# Side-chain substitutions in a minibinder against a bacterial CBS domain-containing protein

The binder covers a largely helical surface of a bacterial CBS domain-containing protein. Two target helices present a hydrophobic patch, bordered by loops and several basic side chains. The 64-residue minibinder lays its first helix along the patch and its acidic tail along the border.

Target sequence: MLRSVDLKDYMLTKPVVISANAHLFEAIDLIVKNRVSGLCVVDEKGHLQGILSELDCMRGILNATYHQDSAGEVAKYMVTEHINCARPGDDIVNIAQDMLSKGQRRRPVIDENGKLVGQITCRRILAAVKSFNATAVPA

Starting binder: GEEEFLDYLFEVGVRLLVAYRQGISFEEFFAIMARESPKFRRHYPRLKRAFMGDSDELDRDDDQ

Predicted structure:
């Protein structure tokens, strides 16, 4: 096989990010504006702090409405535990198999220091699959 | 609905990646799966367009 299997060649390199200290409505605006289903939460140095899905945001809004309270900050609703991450040099086939087995539709890509460098999604993997529909030897 | 199909599409895509790494062409994979899987047959036209045709289902940038 002559096509690259390095994850970095297929990942999104500019994932949509937000601060843990941002208001929840800012997260909703980013999700809508950028047409994504979730955000990576990073600190001021770009290190991954958590993930926040569209559903997490909706739960936050419903919670605030029920308690007659402000929606609050991203930190209150973000997921911080058991985040399955990938590395830029990971094998895309192995990552795809692992994402399928875990039911994960997206995975942050971090470097050795935990800095967010990208995001791999089901759609990016499917795009990679389509790109592999060429003859097995360089044309 | 569409989310369920996207999950199946991803499953097929991963199996295609594995098969391709093993030297099985997309055409060969489709022939095998169409022979052996009723679910694959039910979705065959859409799957073929997605992986072997000119479909925009795989070319979007969002992460749905």
């Amino acid at each position: 096989m002559l096509r690259s299997v390095d994850l970095k060649d297929y990942m999104l390199t500019k994932p949509v990010v937000i601060s843990a200290n941002a208001h929840l409505f800012e997260a909703i605006d980013l999700i809508v504006k950028n047409r994504v289903s979730g955000l990576c939460v990073v600190d001021e140095k770009g290190h991954l702090q958590g993930i926040l899905s569209e559903l997490d945001c909706m739960r936050g809004i419903l919670n605030a409405t029920y308690h007659q309270d402000s929606a609050g900050e991203v930190a209150k609703y973000m997921v911080t535990e058991h985040i399955n991450c990938a590395r830029p040099g990971d094998d895309i086939v192995n990552i795809a198999q692992d994402m399928l087995s875990k039911g994960q539709r997206r995975r942050p890509v971090i470097d050795e220091n935990g800095k967010l460098v990208g995001q791999i999604t089901c759609r990016r993997i499917l795009a990679a699959v389509k790109s592999f529909n060429a003859t097995a030897v360089p044309a | 609905g569409e989310e369920e199909f996207l999950d199946y599409l991803f499953e097929v895509g991963v199996r295609l990646l594995v098969a391709y790494r093993q030297g099985i062409s997309f055409e060969e994979f489709f022939a095998i799966m169409a022979r052996e899987s009723p679910k694959f047959r039910r979705h065959y036209p859409r799957l073929k367009r997605a992986f072997m045709g000119d479909s925009d289902e795989l070319d979007r940038d969002d992460d749905q």

All structures and outcomes here are computed predictions about the interface, not measurements. Each variant is built on the current lead, initially the starting binder.

## F26H

Binder Phe26, in the second helix, rests against target Val129 and Asn133. F26H leaves predicted affinity about unchanged and is set aside. Histidine keeps the Asn133 contact and hydrogen-bonds to the Val129 backbone, perhaps making up for lost packing.

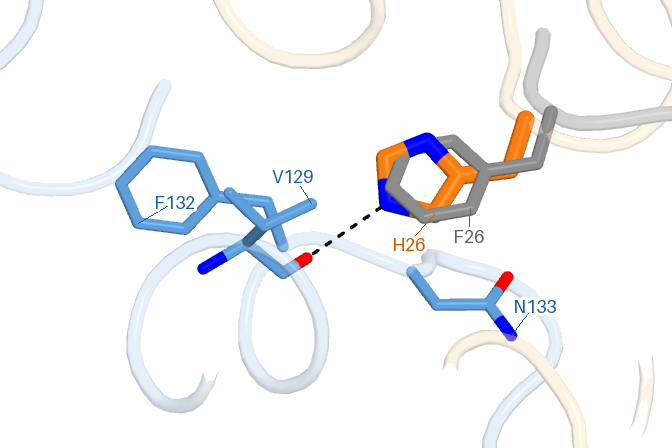
F26H beside target Val129, Phe132 and Asn133, with the old side chain gray, the new one orange and target residues blue. The close-ups each come from a single predicted structure, whose polar contacts are dashed; some don't hold up in repeat predictions, and the text doesn't count them.

## R60G

Binder Arg60, in the tail, sits near another positive charge, target Arg123. R60G is likely on par with the current lead, which stays. Glycine only grazes Arg123, while binder Tyr20 gains contact with target Leu2. Any repulsion removed was probably minor.

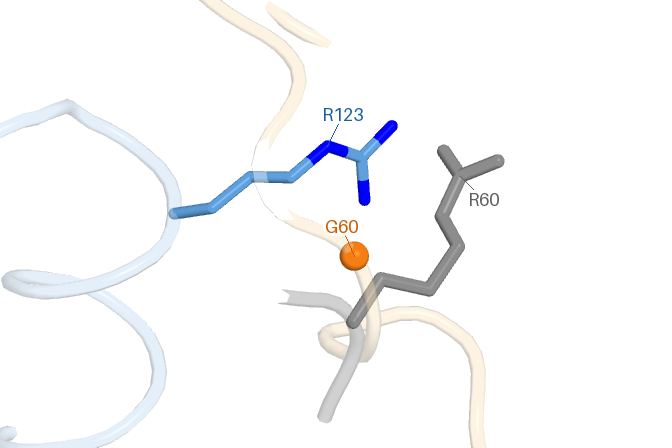
R60G beside target Arg123.

## E57W

Binder Glu57, also in the tail, makes a backbone hydrogen bond to target Arg123. With E57W, modelled binding is neither tighter nor weaker, and the lead stays. Tryptophan preserves the bond, and its ring finds no new partner.

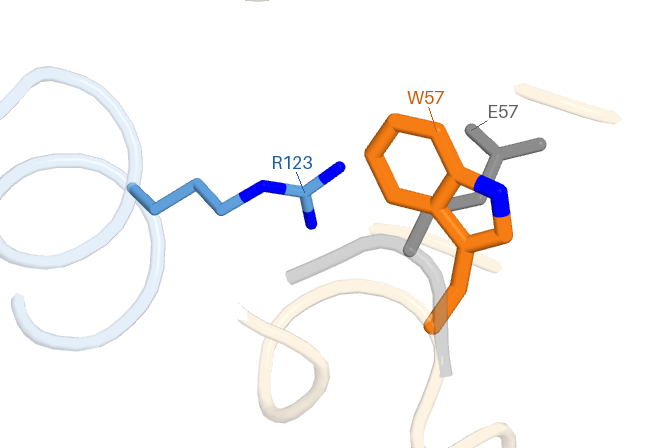
E57W beside target Arg123.

## F26H+A50L

Binder Phe26 contacts target Val129 and Asn133, while Ala50, in the binder's third helix, brushes target Lys130. Together the substitutions produce a predicted gain in binding, and both are carried forward.

His26 bonds to the target's Val129 backbone and lies against Phe132 as well as Asn133. Leu50 still scarcely reaches Lys130. Since F26H alone is neutral, A50L appears to matter, alone or with histidine, though its contacts do not explain how.

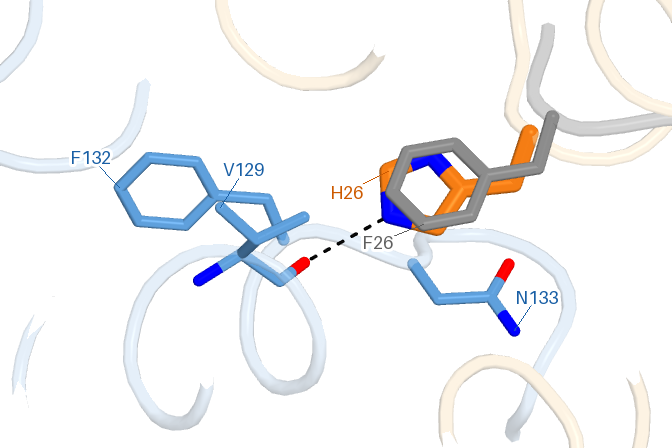
F26H with target Val129, Phe132 and Asn133.

## L58Y

Binder Leu58, in the tail, nestles against target Leu126 and Lys130. L58Y underperforms the current lead in the prediction and is dropped. Tyrosine loses both contacts and only skims target Arg123. Binder Phe10 also loses target Leu126, binder His26 loses target Phe132, and binder Glu57 loses its backbone bond. The long, hydroxyl-tipped ring may fit poorly and displace the tail.

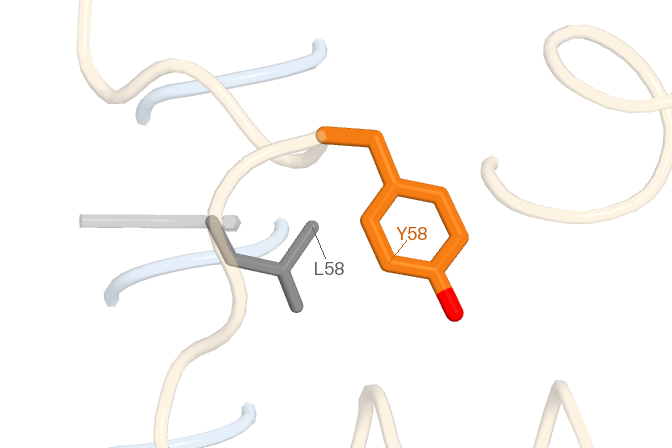
L58Y, with the old binder overlaid on the new pose.

## S55L+L58Q

In the binder's tail, Ser55 makes a backbone hydrogen bond to target Lys130, and Leu58 contacts target Leu126 and Lys130. The predicted effect of this pair is strongly unfavorable, and neither is kept. Neither new residue holds a stable contact, and other losses include binder Glu57's backbone bond. Removing a hydrophobic anchor at 58 is a plausible cause, but S55L may contribute.

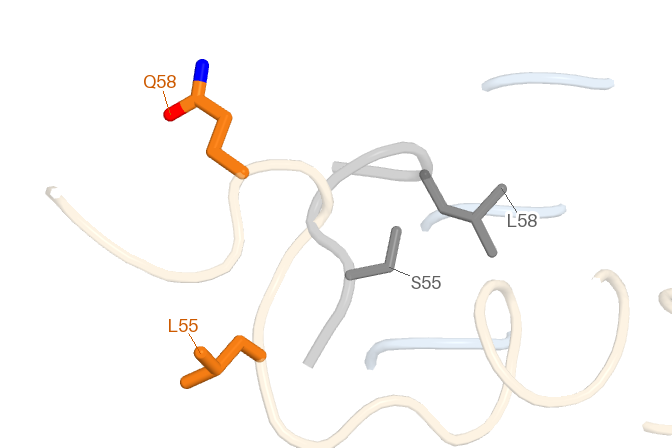
S55L+L58Q, with the old binder overlaid on the new pose.

## E57D+R60D

Binder Glu57 bonds through its backbone to target Arg123, with binder Arg60 close by. E57D+R60D lowers predicted affinity and is dropped. The bond disappears, both aspartates make only glancing contact, and binder Asp61 loses target Leu12 and its salt bridge to target Arg124. Extra negative charge seems insufficient near this basic border if the tail shifts.

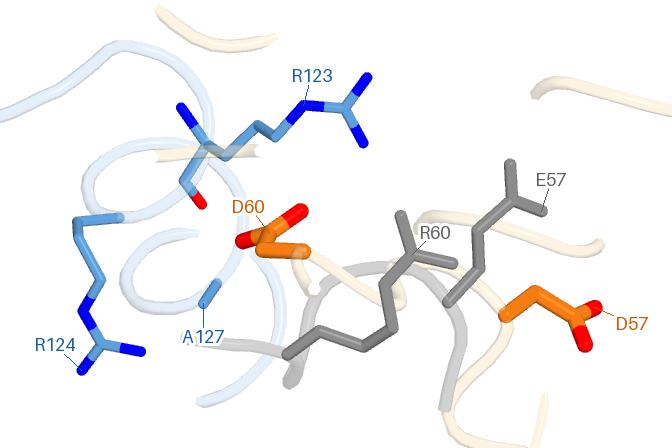
E57D+R60D near target Arg123, Arg124 and Ala127.

## R60K+D62V

Binder Arg60 lies near target Arg123, which binder Asp62 holds through a salt bridge and a backbone hydrogen bond. This variant is expected to bind about as well as the current lead, which stays. Lys60 has no lasting contact, Val62 leans on Arg123, and binder Asp61 loses target Leu12 and Arg124. New packing may offset the lost polar interactions.

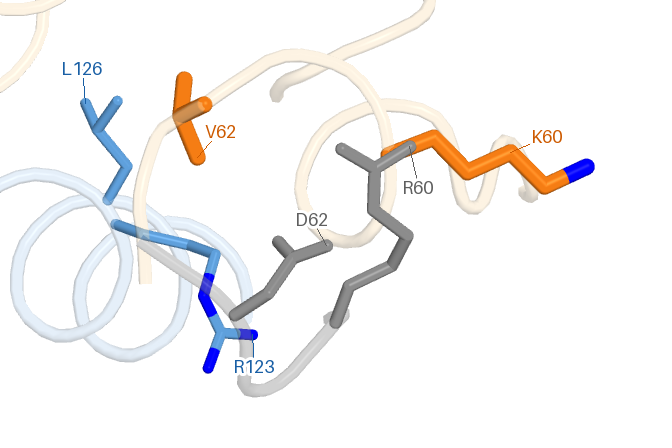
R60K+D62V near target Arg123 and Leu126, with the old binder overlaid on the new pose.

## L9M+L17F

In the binder's first helix, Leu9 touches target Leu126, and Leu17 sits among target Val93, Val129 and Phe132. With both substituted, predicted binding becomes far weaker, and the pair is discarded.

Met9 keeps Leu126, while Phe17 adds target Ile92, Ile125 and Ala128. Binder Leu50 and Gly53 gain backbone bonds to target Lys130, but binder Asp61 loses its salt bridge and binder Arg60 approaches target Arg35. The ring may crowd an already filled site, although neither substitution is tested alone.

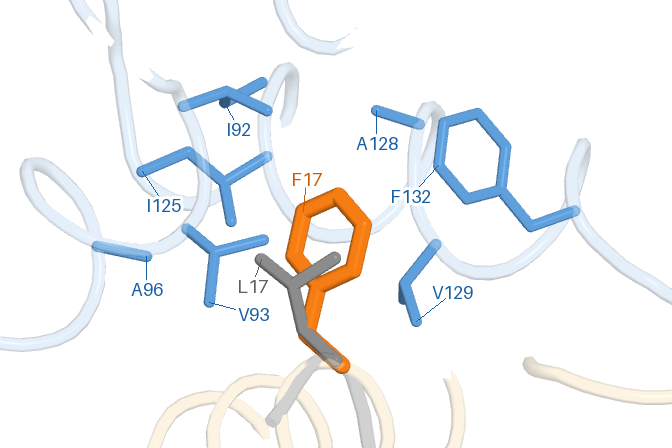
L17F among target Ile92, Val93, Ala96, Ile125, Ala128, Val129 and Phe132.

## L9A+P45D

Binder Leu9 contacts target Leu126, whereas Pro45, in the binder's third helix, has no consistent target partner. L9A+P45D produces a computed loss in binding and is dropped. Ala9 hardly reaches Leu126, and Asp45 remains unengaged. Reduced hydrophobic coverage is a likely reason, though P45D could affect the fold.

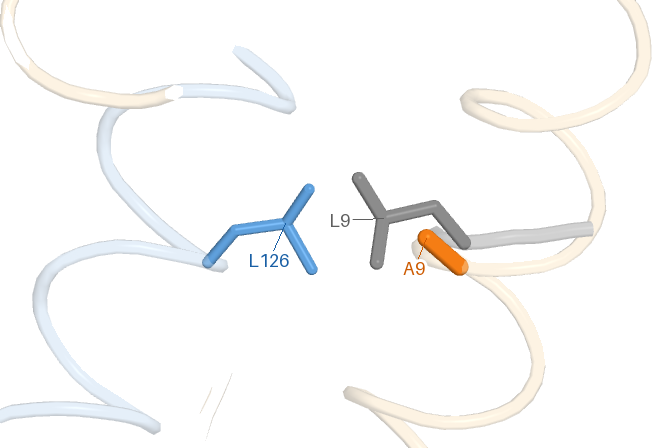
L9A beside target Leu126.

## F51I

Binder Phe51, in the third helix, covers target Leu126 and Val129. F51I roughly matches the current lead in predicted binding and is not adopted. Ile51 instead makes a backbone bond to target Asn133, which binder Tyr20 and Met52 also engage, while binder Phe10 and His26 lose contacts. The rearrangement looks like an even trade.

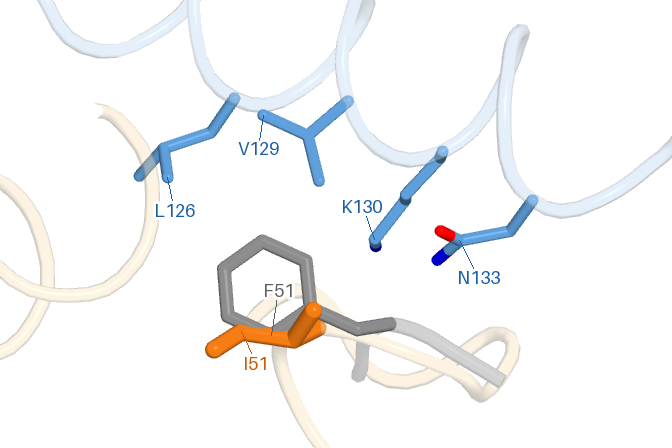
F51I with target Leu126, Val129, Lys130 and Asn133.

## L6F

Binder Leu6, in the first helix, touches target Arg123 in the starting design but has no stable partner in the current lead. The computed effect of L6F is favorable, and it joins the lead. Phe6 reaches target Arg105, Cys122 and Leu126. The larger ring probably fills space that leucine leaves open, extending the hydrophobic interface.

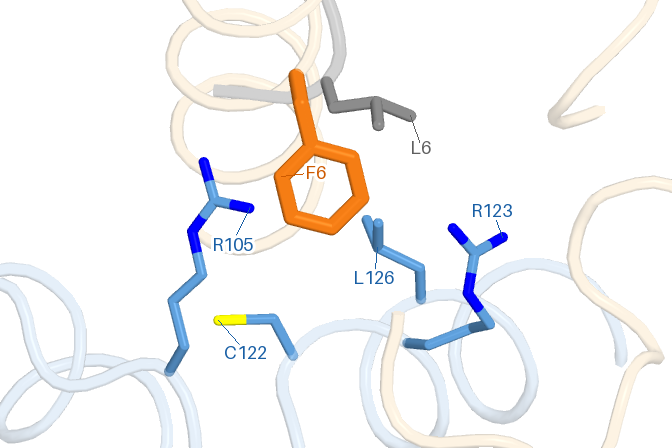
L6F with target Arg105, Cys122, Arg123 and Leu126.

## V18A+F51M

Binder Val18, in the first helix, touches target Gln97, and binder Phe51 covers target Leu126 and Val129. V18A+F51M sharply lowers predicted affinity and is discarded. Ala18 makes only faint contact, and Met51 trades its packing for a backbone bond to target Asn133. This resembles the neutral F51I rearrangement, so trimming Val18 may add to the cost, but the effects cannot be separated.

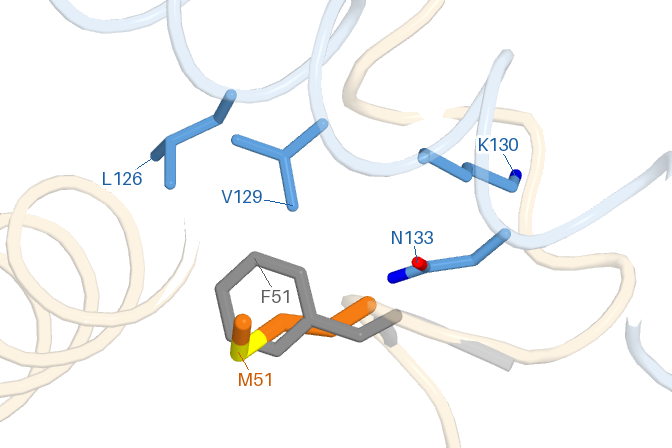
F51M with target Leu126, Val129, Lys130 and Asn133.

## E3D+F10M

In the binder's first helix, Glu3 forms a salt bridge with target Arg105, and Phe10 sits among target Met99, Leu100, Cys122, Ile125 and Leu126. The pair likely makes a poorer binder and is dropped. Asp3 loses the bridge, Met10 exchanges target Met99 for Ala96, and binder Leu58 loses target Lys130. Methionine may fill this hollow less well than a ring, and the shorter acid could also contribute.

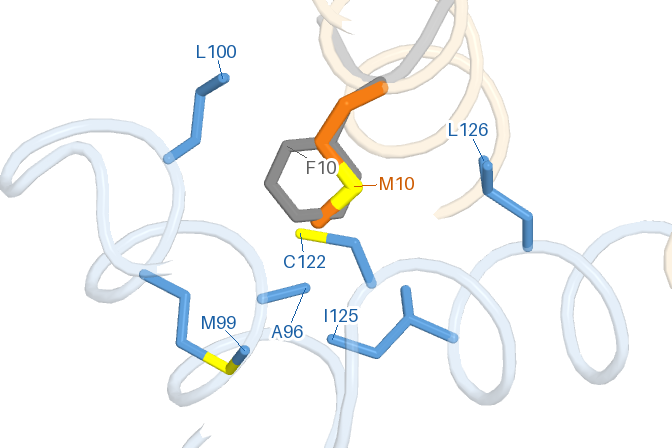
F10M among target Ala96, Met99, Leu100, Cys122, Ile125 and Leu126.

## R21Y

Binder Arg21, late in the first helix, forms a salt bridge with target Asp91 and touches target Val93. Once R21Y is introduced, modelled binding tightens, and this variant becomes the current lead.

Tyr21 lies against target Leu2, Arg3, Val5, Val93 and Phe132 and hydrogen-bonds to the backbone of Arg3 and Ser4. Binder Tyr20 also bonds to that Arg3 backbone, and binder Leu17 gains target Ile92. Engaging the target's N-terminus with both ring and hydroxyl apparently outweighs losing the salt bridge and binder Val18's contact with target Gln97.

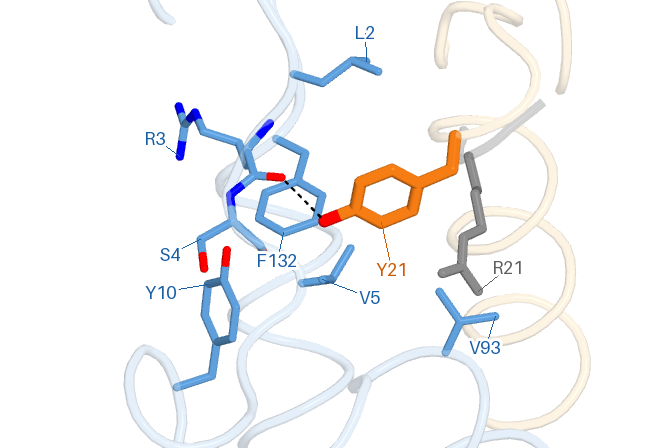
R21Y with target Leu2, Arg3, Ser4, Val5, Tyr10, Val93 and Phe132.

## H26F+L58F

Binder His26 engages target Val129, Phe132 and Asn133, and binder Leu58 contacts target Leu126 and Lys130. H26F+L58F produces no net change in predicted binding, so the lead stays. Phe26 keeps the same neighbors without the hydrogen bond, and Phe58 adds target Ala127. Backbone bonds to Lys130 appear, while binder Asp63 loses some contacts. Position 58 thus seems to tolerate a nonpolar ring, at least in this pairing.

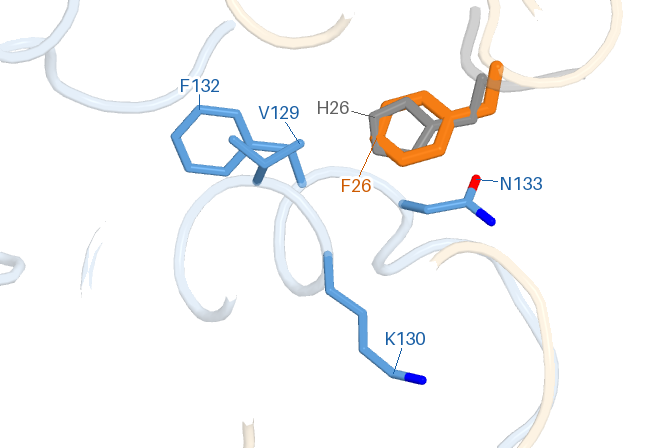
H26F with target Val129, Lys130, Phe132 and Asn133.

## E3L

Binder Glu3 forms a salt bridge with target Arg105. E3L is predicted to match the current lead and is not adopted. Leucine barely reaches Arg105, suggesting that the bridge is dispensable and that F10M is the likelier liability in E3D+F10M.

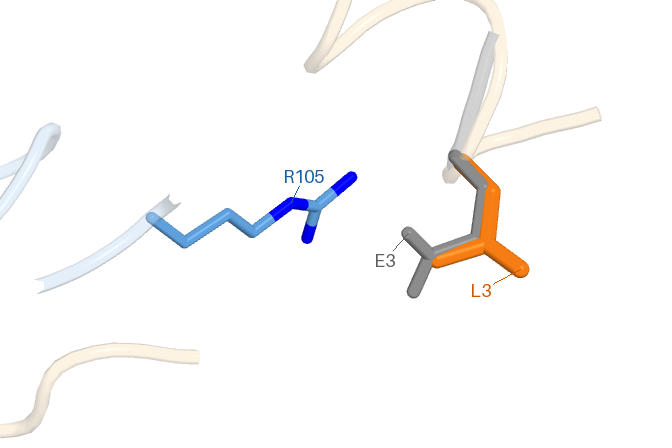
E3L beside target Arg105.

## L6F+R21Y+F26H+A50L

The best design overall carries these four substitutions. It is predicted to bind far better than the starting binder, with a confidently modelled interface.

Final binder: GEEEFFDYLFEVGVRLLVAYYQGISHEEFFAIMARESPKFRRHYPRLKRLFMGDSDELDRDDDQ

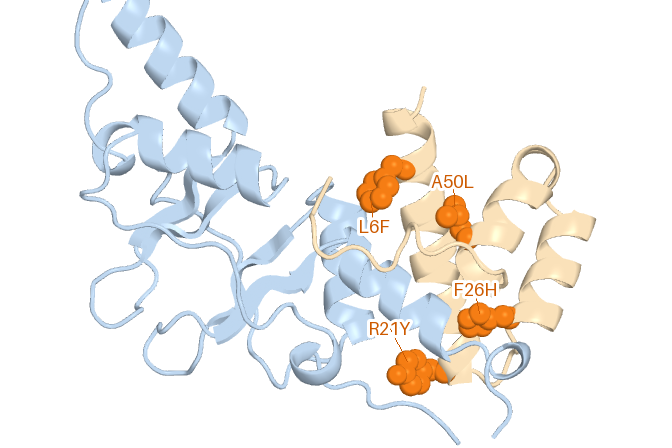
The final complex, with the target pale blue, the binder pale orange and side chains that differ from the start as orange spheres.

## What the predictions favor

The binder's first helix carries the hydrophobic interface. The predictions favor phenylalanine at 6 and 10, near target Cys122 and Leu126, and tyrosine at 21, where it can both pack and hydrogen-bond. Binder Leu9, Leu17 and Val18 are best retained, since paired substitutions involving them fare worse, even when contacts are added.

Elsewhere on the binder, His26 with Leu50 is favored, although histidine itself does not appear essential, and position 51 accepts phenylalanine or isoleucine. The tail prefers a nonpolar anchor at 58, leucine or possibly phenylalanine, and an intact backbone bond from 57 to target Arg123. Individual charges at binder positions 3, 57, 60 and 62 seem replaceable. The predictions argue against polar groups at 58, against shrinking or crowding side chains that already fit, and against relying on extra tail acidity to hold the target's basic border.